A site made mostly of β-strands poses an awkward chemical problem: it mixes greasy side chains with charges and polar backbone, and any polar group a binder covers needs a replacement for the water it loses. The target here was a phage head-tail adaptor from a marine sediment metagenome, possibly just one domain of it, and the binder was a nanobody. All structures and binding effects below came from computation, with nothing measured at the bench.

Target sequence: MGISTRFLNRDVEVKRLTYSGTPKKGVFGVVATFKGYLRPLTEVQASANGFQFGQGFSLLADESADIKESDEITIEGKKYKVQGVANHDRGGLQHKRAILSLPEKQ

Starting nanobody: QVQLVESGGGLVQPGGSLRLSCAASGFILSRYAVNWYRQVPGQGLEWVTSILRDGKTNYADSVKGRFTVSRDNPKSTVSLQMNSLKPEDTGVYYCMAINPDVDGDVHWGQGTQVTVSS

Here is the predicted structure of the unmutated complex.
Amino acid sequence: MGISTRFLNRDVEVKRLTYSGTPKKGVFGVVATFKGYLRPLTEVQASANGFQFGQGFSLLADESADIKESDEITIEGKKYKVQGVANHDRGGLQHKRAILSLPEKQ
Amino acid sequence: QVQLVESGGGLVQPGGSLRLSCAASGFILSRYAVNWYRQVPGQGLEWVTSILRDGKTNYADSVKGRFTVSRDNPKSTVSLQMNSLKPEDTGVYYCMAINPDVDGDVHWGQGTQVTVSS
Repeated sequence: MGISTRFLNRDVEVKRLTYSGTPKKGVFGVVATFKGYLRPLTEVQASANGFQFGQGFSLLADESADIKESDEITIEGKKYKVQGVANHDRGGLQHKRAILSLPEKQ
Repeated sequence: QVQLVESGGGLVQPGGSLRLSCAASGFILSRYAVNWYRQVPGQGLEWVTSILRDGKTNYADSVKGRFTVSRDNPKSTVSLQMNSLKPEDTGVYYCMAINPDVDGDVHWGQGTQVTVSS
């Protein structure tokens, strides 16, 4: 059972790194879109998770959302890197929580 | 055995149309998201559009409103309808199939040339 969609009001685009034999390079491809609920981590939460100061976010999504560690996420034109994904079951309401960071330059 | 093959490229005048096809054999295309890229000489690959397993589509701003991607899972094909073509649309077009459930399960086509010139 998934969570109510009325809270998941941000459009999320997921890109995943792939490798090509021709052309021979890593290339991001869009693999999923879904609705999510984005909020920043507090400074303490970001630090506790090993993120740079002011660089951490939490994304709540339905259990069916196709999102994995190392994916690149776009929400309203802004890019994030997926640092980890956890599945949760709270009272029979299954959902995913992804921890995001802003991409480093370089 | 396992193949993903583009077709339908060619030479067309500005304002013209082309329809590209991406055909899969040896695997179940309905399990894959499909992305289209193009490569312009002297530049890297540019993402153009995607069609997800559930049929949802996404487009680069540069092609939105002019290009339409569609899939026909029983025929194991994805099509890219390109209308109102411009010289800047010239390039080699590649389709790529990615299975989001299996790491590394990716297939690339060999590419088809599209040239928009008067």

Numbering runs sequentially along each chain, without an antibody scheme. Every swap was in the nanobody and was made on the running best, initially this starting design, which had no reliable pose.

The I98D mutant, in CDR3, was predicted to underperform the running best. Neither version settled convincingly on the target, so contacts could not explain the drop.

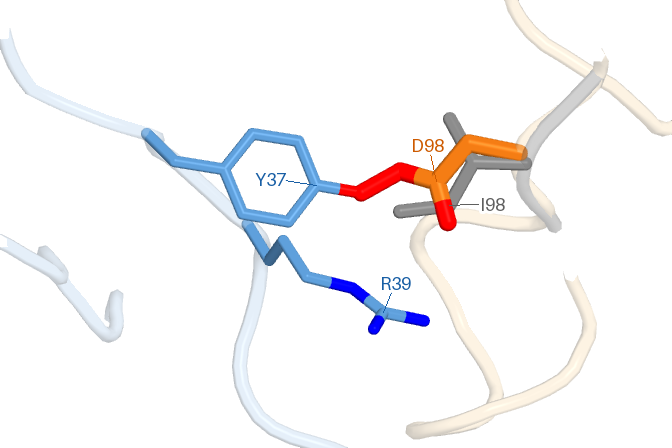
I98D, with the old binder laid onto the new pose near target Y37 and R39; old side chains are gray, new ones orange and target residues blue. Here and below, any dashes link polar atoms that lie close in one sampled model; the text counts only contacts that most of the models share.

For L52I, in CDR2, predicted binding moved upward. A credible pose appeared, with I52 resting against target A32 and T33. Isoleucine branches closer to the backbone than leucine and favors extended conformations, which may have suited this strand. This became the running best.

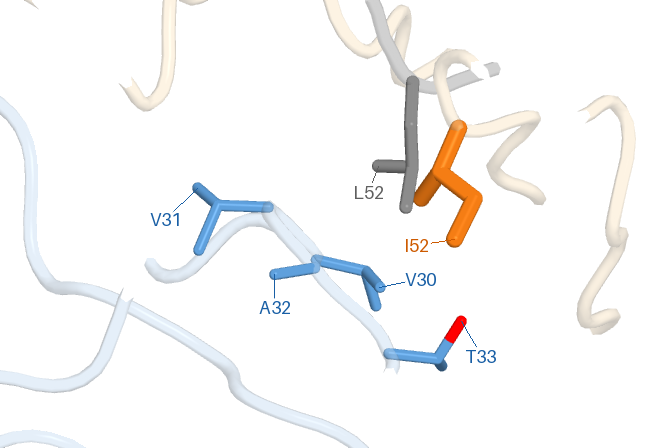
L52I beside target V30, V31, A32 and T33.

With S50N, in CDR2, modelled binding came out far weaker than for the running best. S50 had lain against target V30, and the mutant had no dependable pose. A larger polar amide probably fitted badly against that valine.

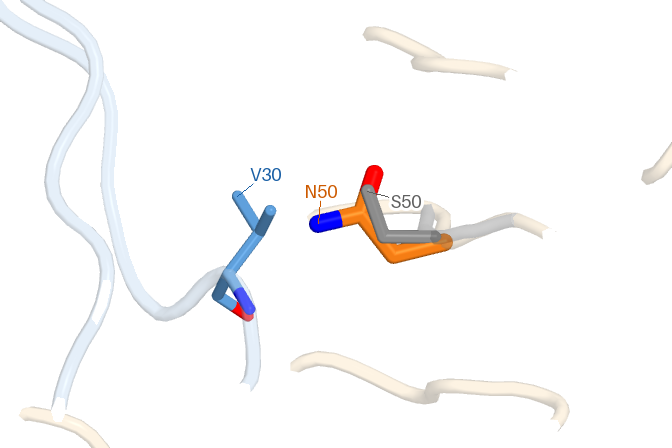
S50N near target V30, with the mutant laid onto the earlier pose.

The D54V mutant, also in CDR2, probably bound worse, according to the prediction. D54 had no consistent target contact, yet the pose became uncertain. Aspartate often stabilizes turns that valine suits poorly, so the cause may have been loop shape.

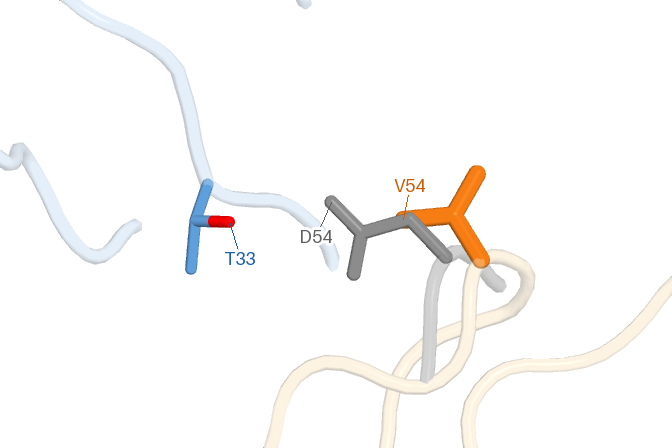
D54V near target T33.

Predicted affinity fell sharply following A33V, in CDR1. The alanine's methyl had nestled against target V31, and valine left no trustworthy pose. I would infer that there was little room for extra carbon.

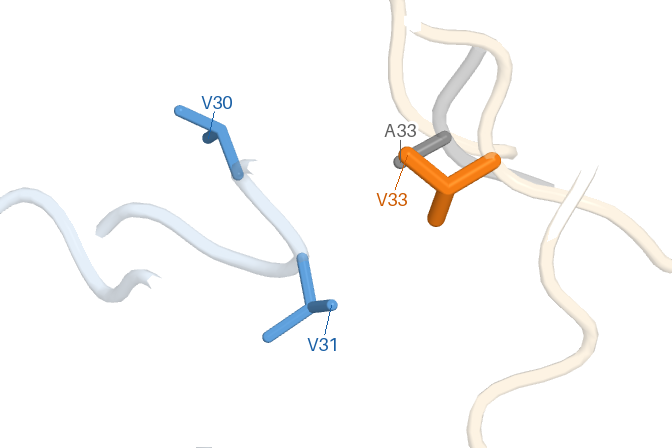
A33V beside target V30 and V31.

The thing to know about N35Y with I52L is that the pair greatly weakened the modelled interaction. N35, in CDR1, had touched target G29 and hydrogen-bonded to the V30 backbone, while I52 had covered target A32 and T33. No clear pose survived. A bulky ring could hardly copy that short amide's bond, but the reversal at 52 shared the suspicion.

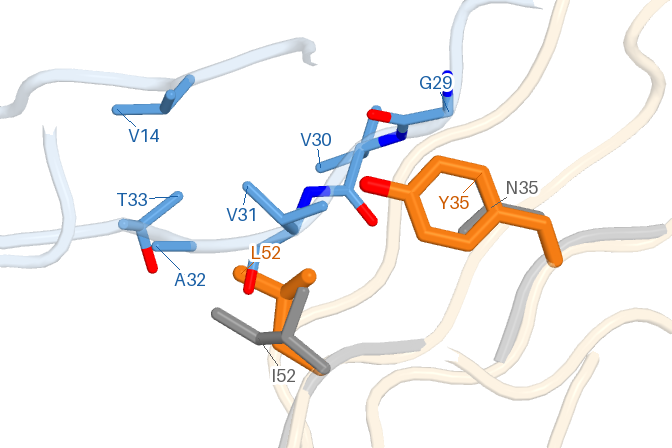
N35Y and I52L near target G29 through T33, with the mutant laid onto the earlier pose.

I52L with the CDR3 swap N99G was predicted to fall well short of the running best. The pose again became unreliable, although N99 had no regular target partner. Altered packing at 52, a floppier loop, or both could have been responsible.

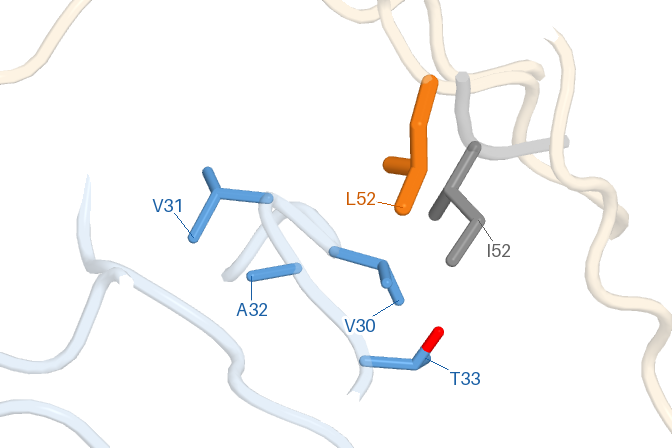
I52L beside target V30 through T33.

For K56L, in CDR2, computed binding went downward. K56 had only grazed target D11 and T33, and the leucine mutant could not be placed with confidence. A flexible positive side chain may have suited that polar edge better.

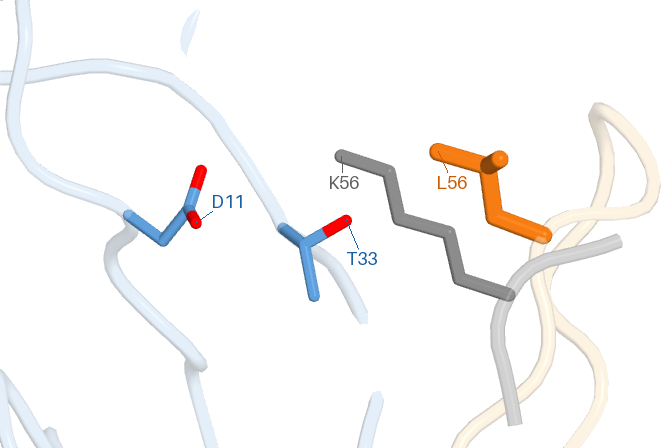
K56L near target D11 and T33.

With I52L and I98M together, predicted binding came out about equal to the running best. L52 spread across target V30 through T33, and M98 reached target R16 and T18 while keeping the V31 contact that I98 had made. However, binder A33 lost its hold on V31. Leucine could evidently be accommodated in this context, but the wider contacts brought no net gain, so I52 and I98 stayed.

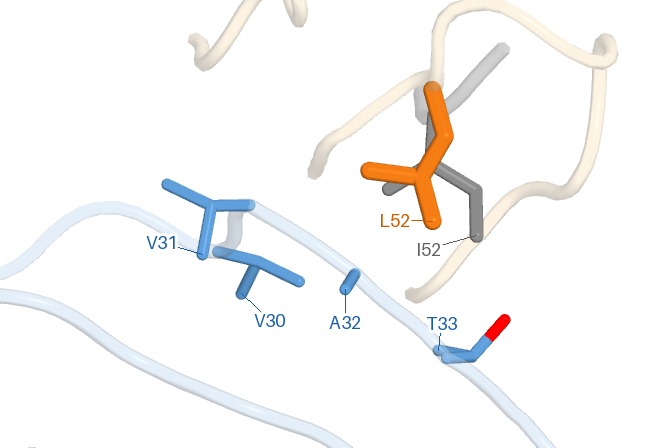
I52L alongside target V30, V31, A32 and T33.

The mutant combining A33Y with P100R, in CDR3, was expected to bind much worse. A33 had sat against target V31, and P100 had lightly brushed target R16, V31 and D66. With two much larger side chains no convincing pose remained, and the blame could not be divided.

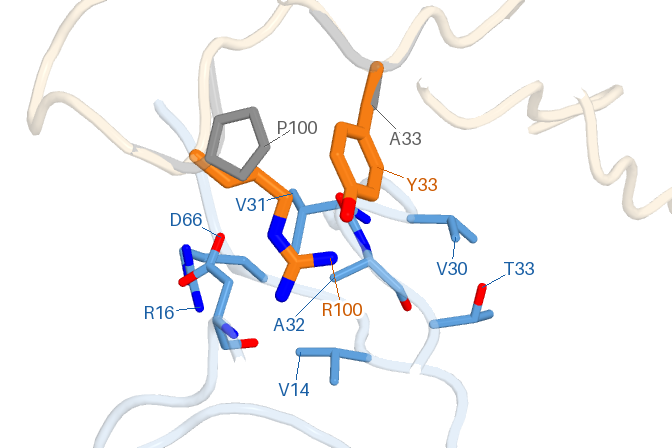
A33Y and P100R near target R16, V31 and D66, with the mutant laid onto the earlier pose.

Modelled affinity dropped steeply following P100A. The proline's contacts had been slight, yet the pose dissolved without it. Since alanine is too small to make crowding likely, the ring's restraint on the CDR3 backbone was a better explanation.

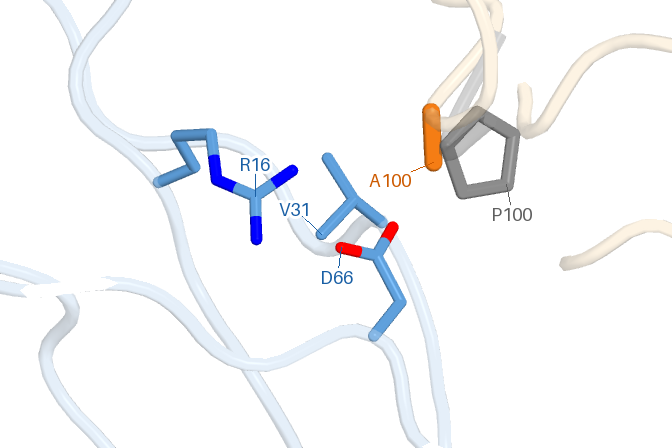
P100A near target R16, V31 and D66.

P100R on its own severely weakened the predicted interaction. Arginine might in principle have paired with target D66, but it would also have approached target R16, and no stable placement emerged. This swap was therefore damaging even without A33Y.

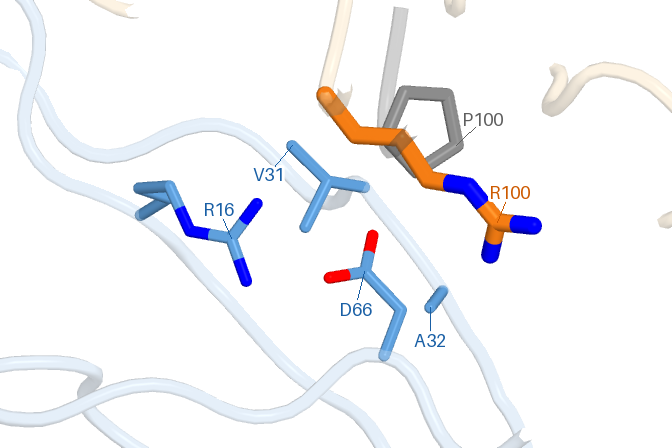
P100R near target R16, V31, A32 and D66.

N35E was predicted to underperform the running best by a wide margin, and it left the pose unresolved. Asparagine can both donate and accept hydrogen bonds, whereas charged glutamate only accepts and is costly to bury. Like tyrosine, it probably could not reproduce the bond to the target's V30 backbone.

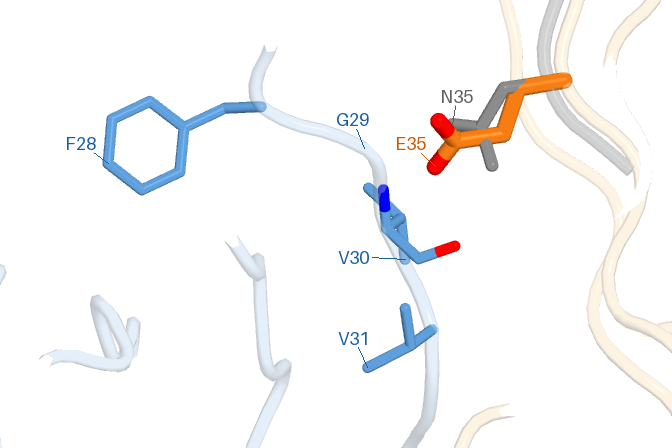
N35E near target F28 through V31, with the mutant laid onto the earlier pose.

For P100I, computed binding headed steeply downward, again without a credible pose. A hydrophobic side chain did not make up for proline near target V31. Small, charged and branched replacements had all lost, consistent with a need for proline's geometry.

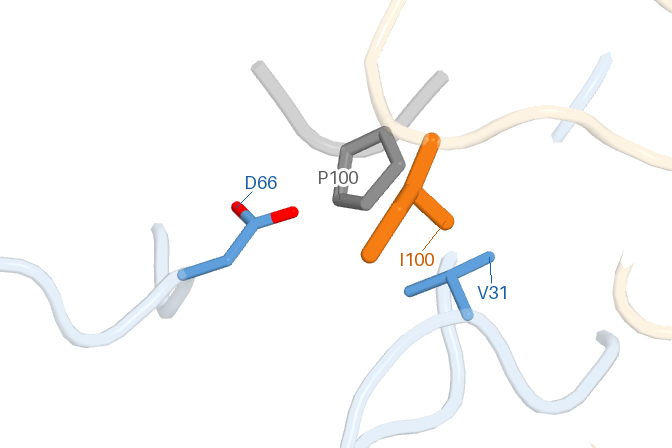
P100I near target V31 and D66.

With V106F, in CDR3, predicted binding came out far stronger than for the running best. Valine had scarcely reached target T18, whereas phenylalanine lay against both T18 and Y19. Binder M96 also gained contact with target T18, and binder I98 with target R16. The broad ring plausibly filled a gap and seated its neighbors on this strand. The mutant became the running best.

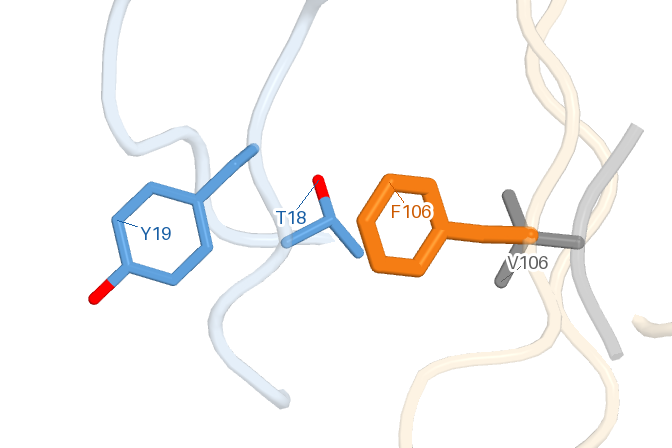
V106F beside target T18 and Y19.

The mutant carrying N58V in CDR2 and G104Q in CDR3 probably bound better, going by the prediction. N58 had skimmed target E13, V30 and T33, while V58 packed against E13, presumably along its carbon chain. G104 had lacked a lasting contact, but Q104 hydrogen-bonded to the backbone of target L17 and Y19, a natural job for an amide beside a strand.

Binder F106 also picked up target S20. In exchange, binder M96 left target T18, binder D103 lost its salt bridge to target K68, and binder W108 lost its bond to the target's Y19 backbone. Neither swap was tried alone, so the credit belonged to the pair, and both were carried forward.

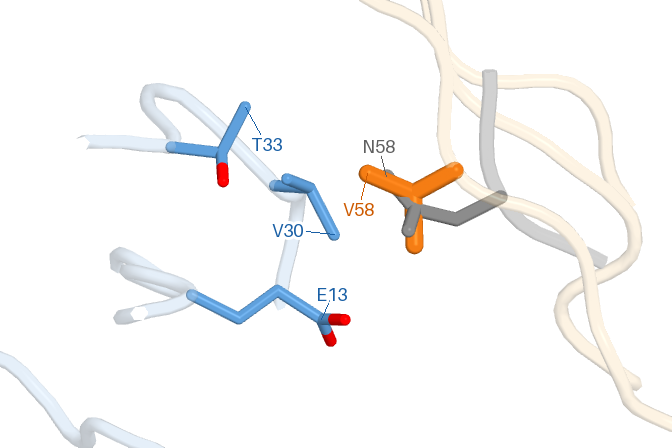
N58V near target E13, V30 and T33.

Predicted affinity decreased heavily following F106P. Proline kept the contact with target T18 but gave up S20, which binder W108 took over. Farther away, binder A33 and K56 lost their packing on target V31 and T33 respectively, and binder R53 lost its salt bridge to target D66. Removing the large ring and kinking the backbone may have shifted the whole nanobody.

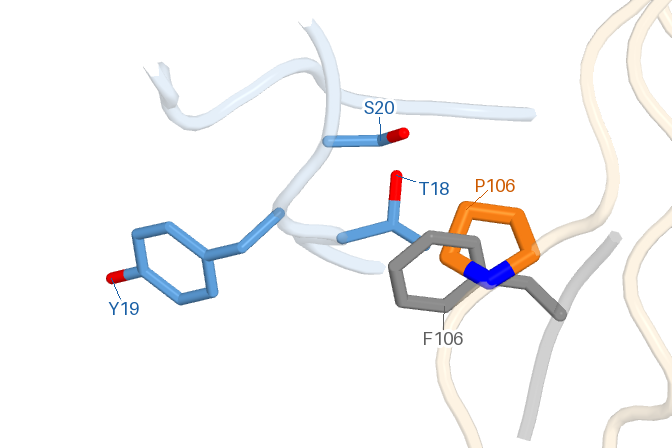
F106P beside target T18, Y19 and S20.

The best design overall carried L52I, N58V, G104Q and V106F. It was predicted to bind far better than the start, although confidence in its interface was only moderate.

Final nanobody: QVQLVESGGGLVQPGGSLRLSCAASGFILSRYAVNWYRQVPGQGLEWVTSIIRDGKTVYADSVKGRFTVSRDNPKSTVSLQMNSLKPEDTGVYYCMAINPDVDQDFHWGQGTQVTVSS

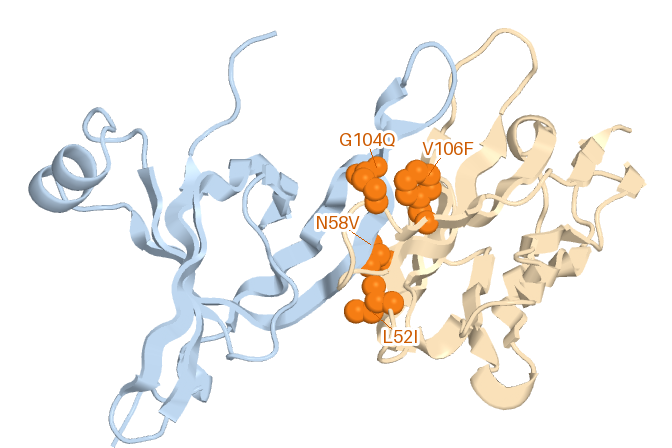
The final complex, with the target pale blue, the binder pale orange and the side chains changed from the start as orange spheres.

So what did this target want? Along its V27 to T33 stretch, the predictions favored a close fit: small binder residues at A33 and S50, an amide at N35 for the backbone bond, and isoleucine at 52, with leucine keeping pace only alongside M98. Binder framework residues Y37, L45, W47 and W108 also covered this stretch, though none was varied.

Along target R16 to S20, the predictions favored an aromatic at binder 106, a hydrophobic residue at 98, and a backbone-bonding glutamine at 104, judged together with V58. They also favored keeping P100, whose backbone finally bonded to target R16 and K68, and the charged D54 and K56. Binder R53 paired with target D66, while binder D101 sat near that same acid, a possible repulsion left untested.

The swaps the predictions argued against were added bulk at 33 or 50, a ring or an acid at 35, an acid at 98, proline at 106, and replacing P100 merely because its contacts looked slight.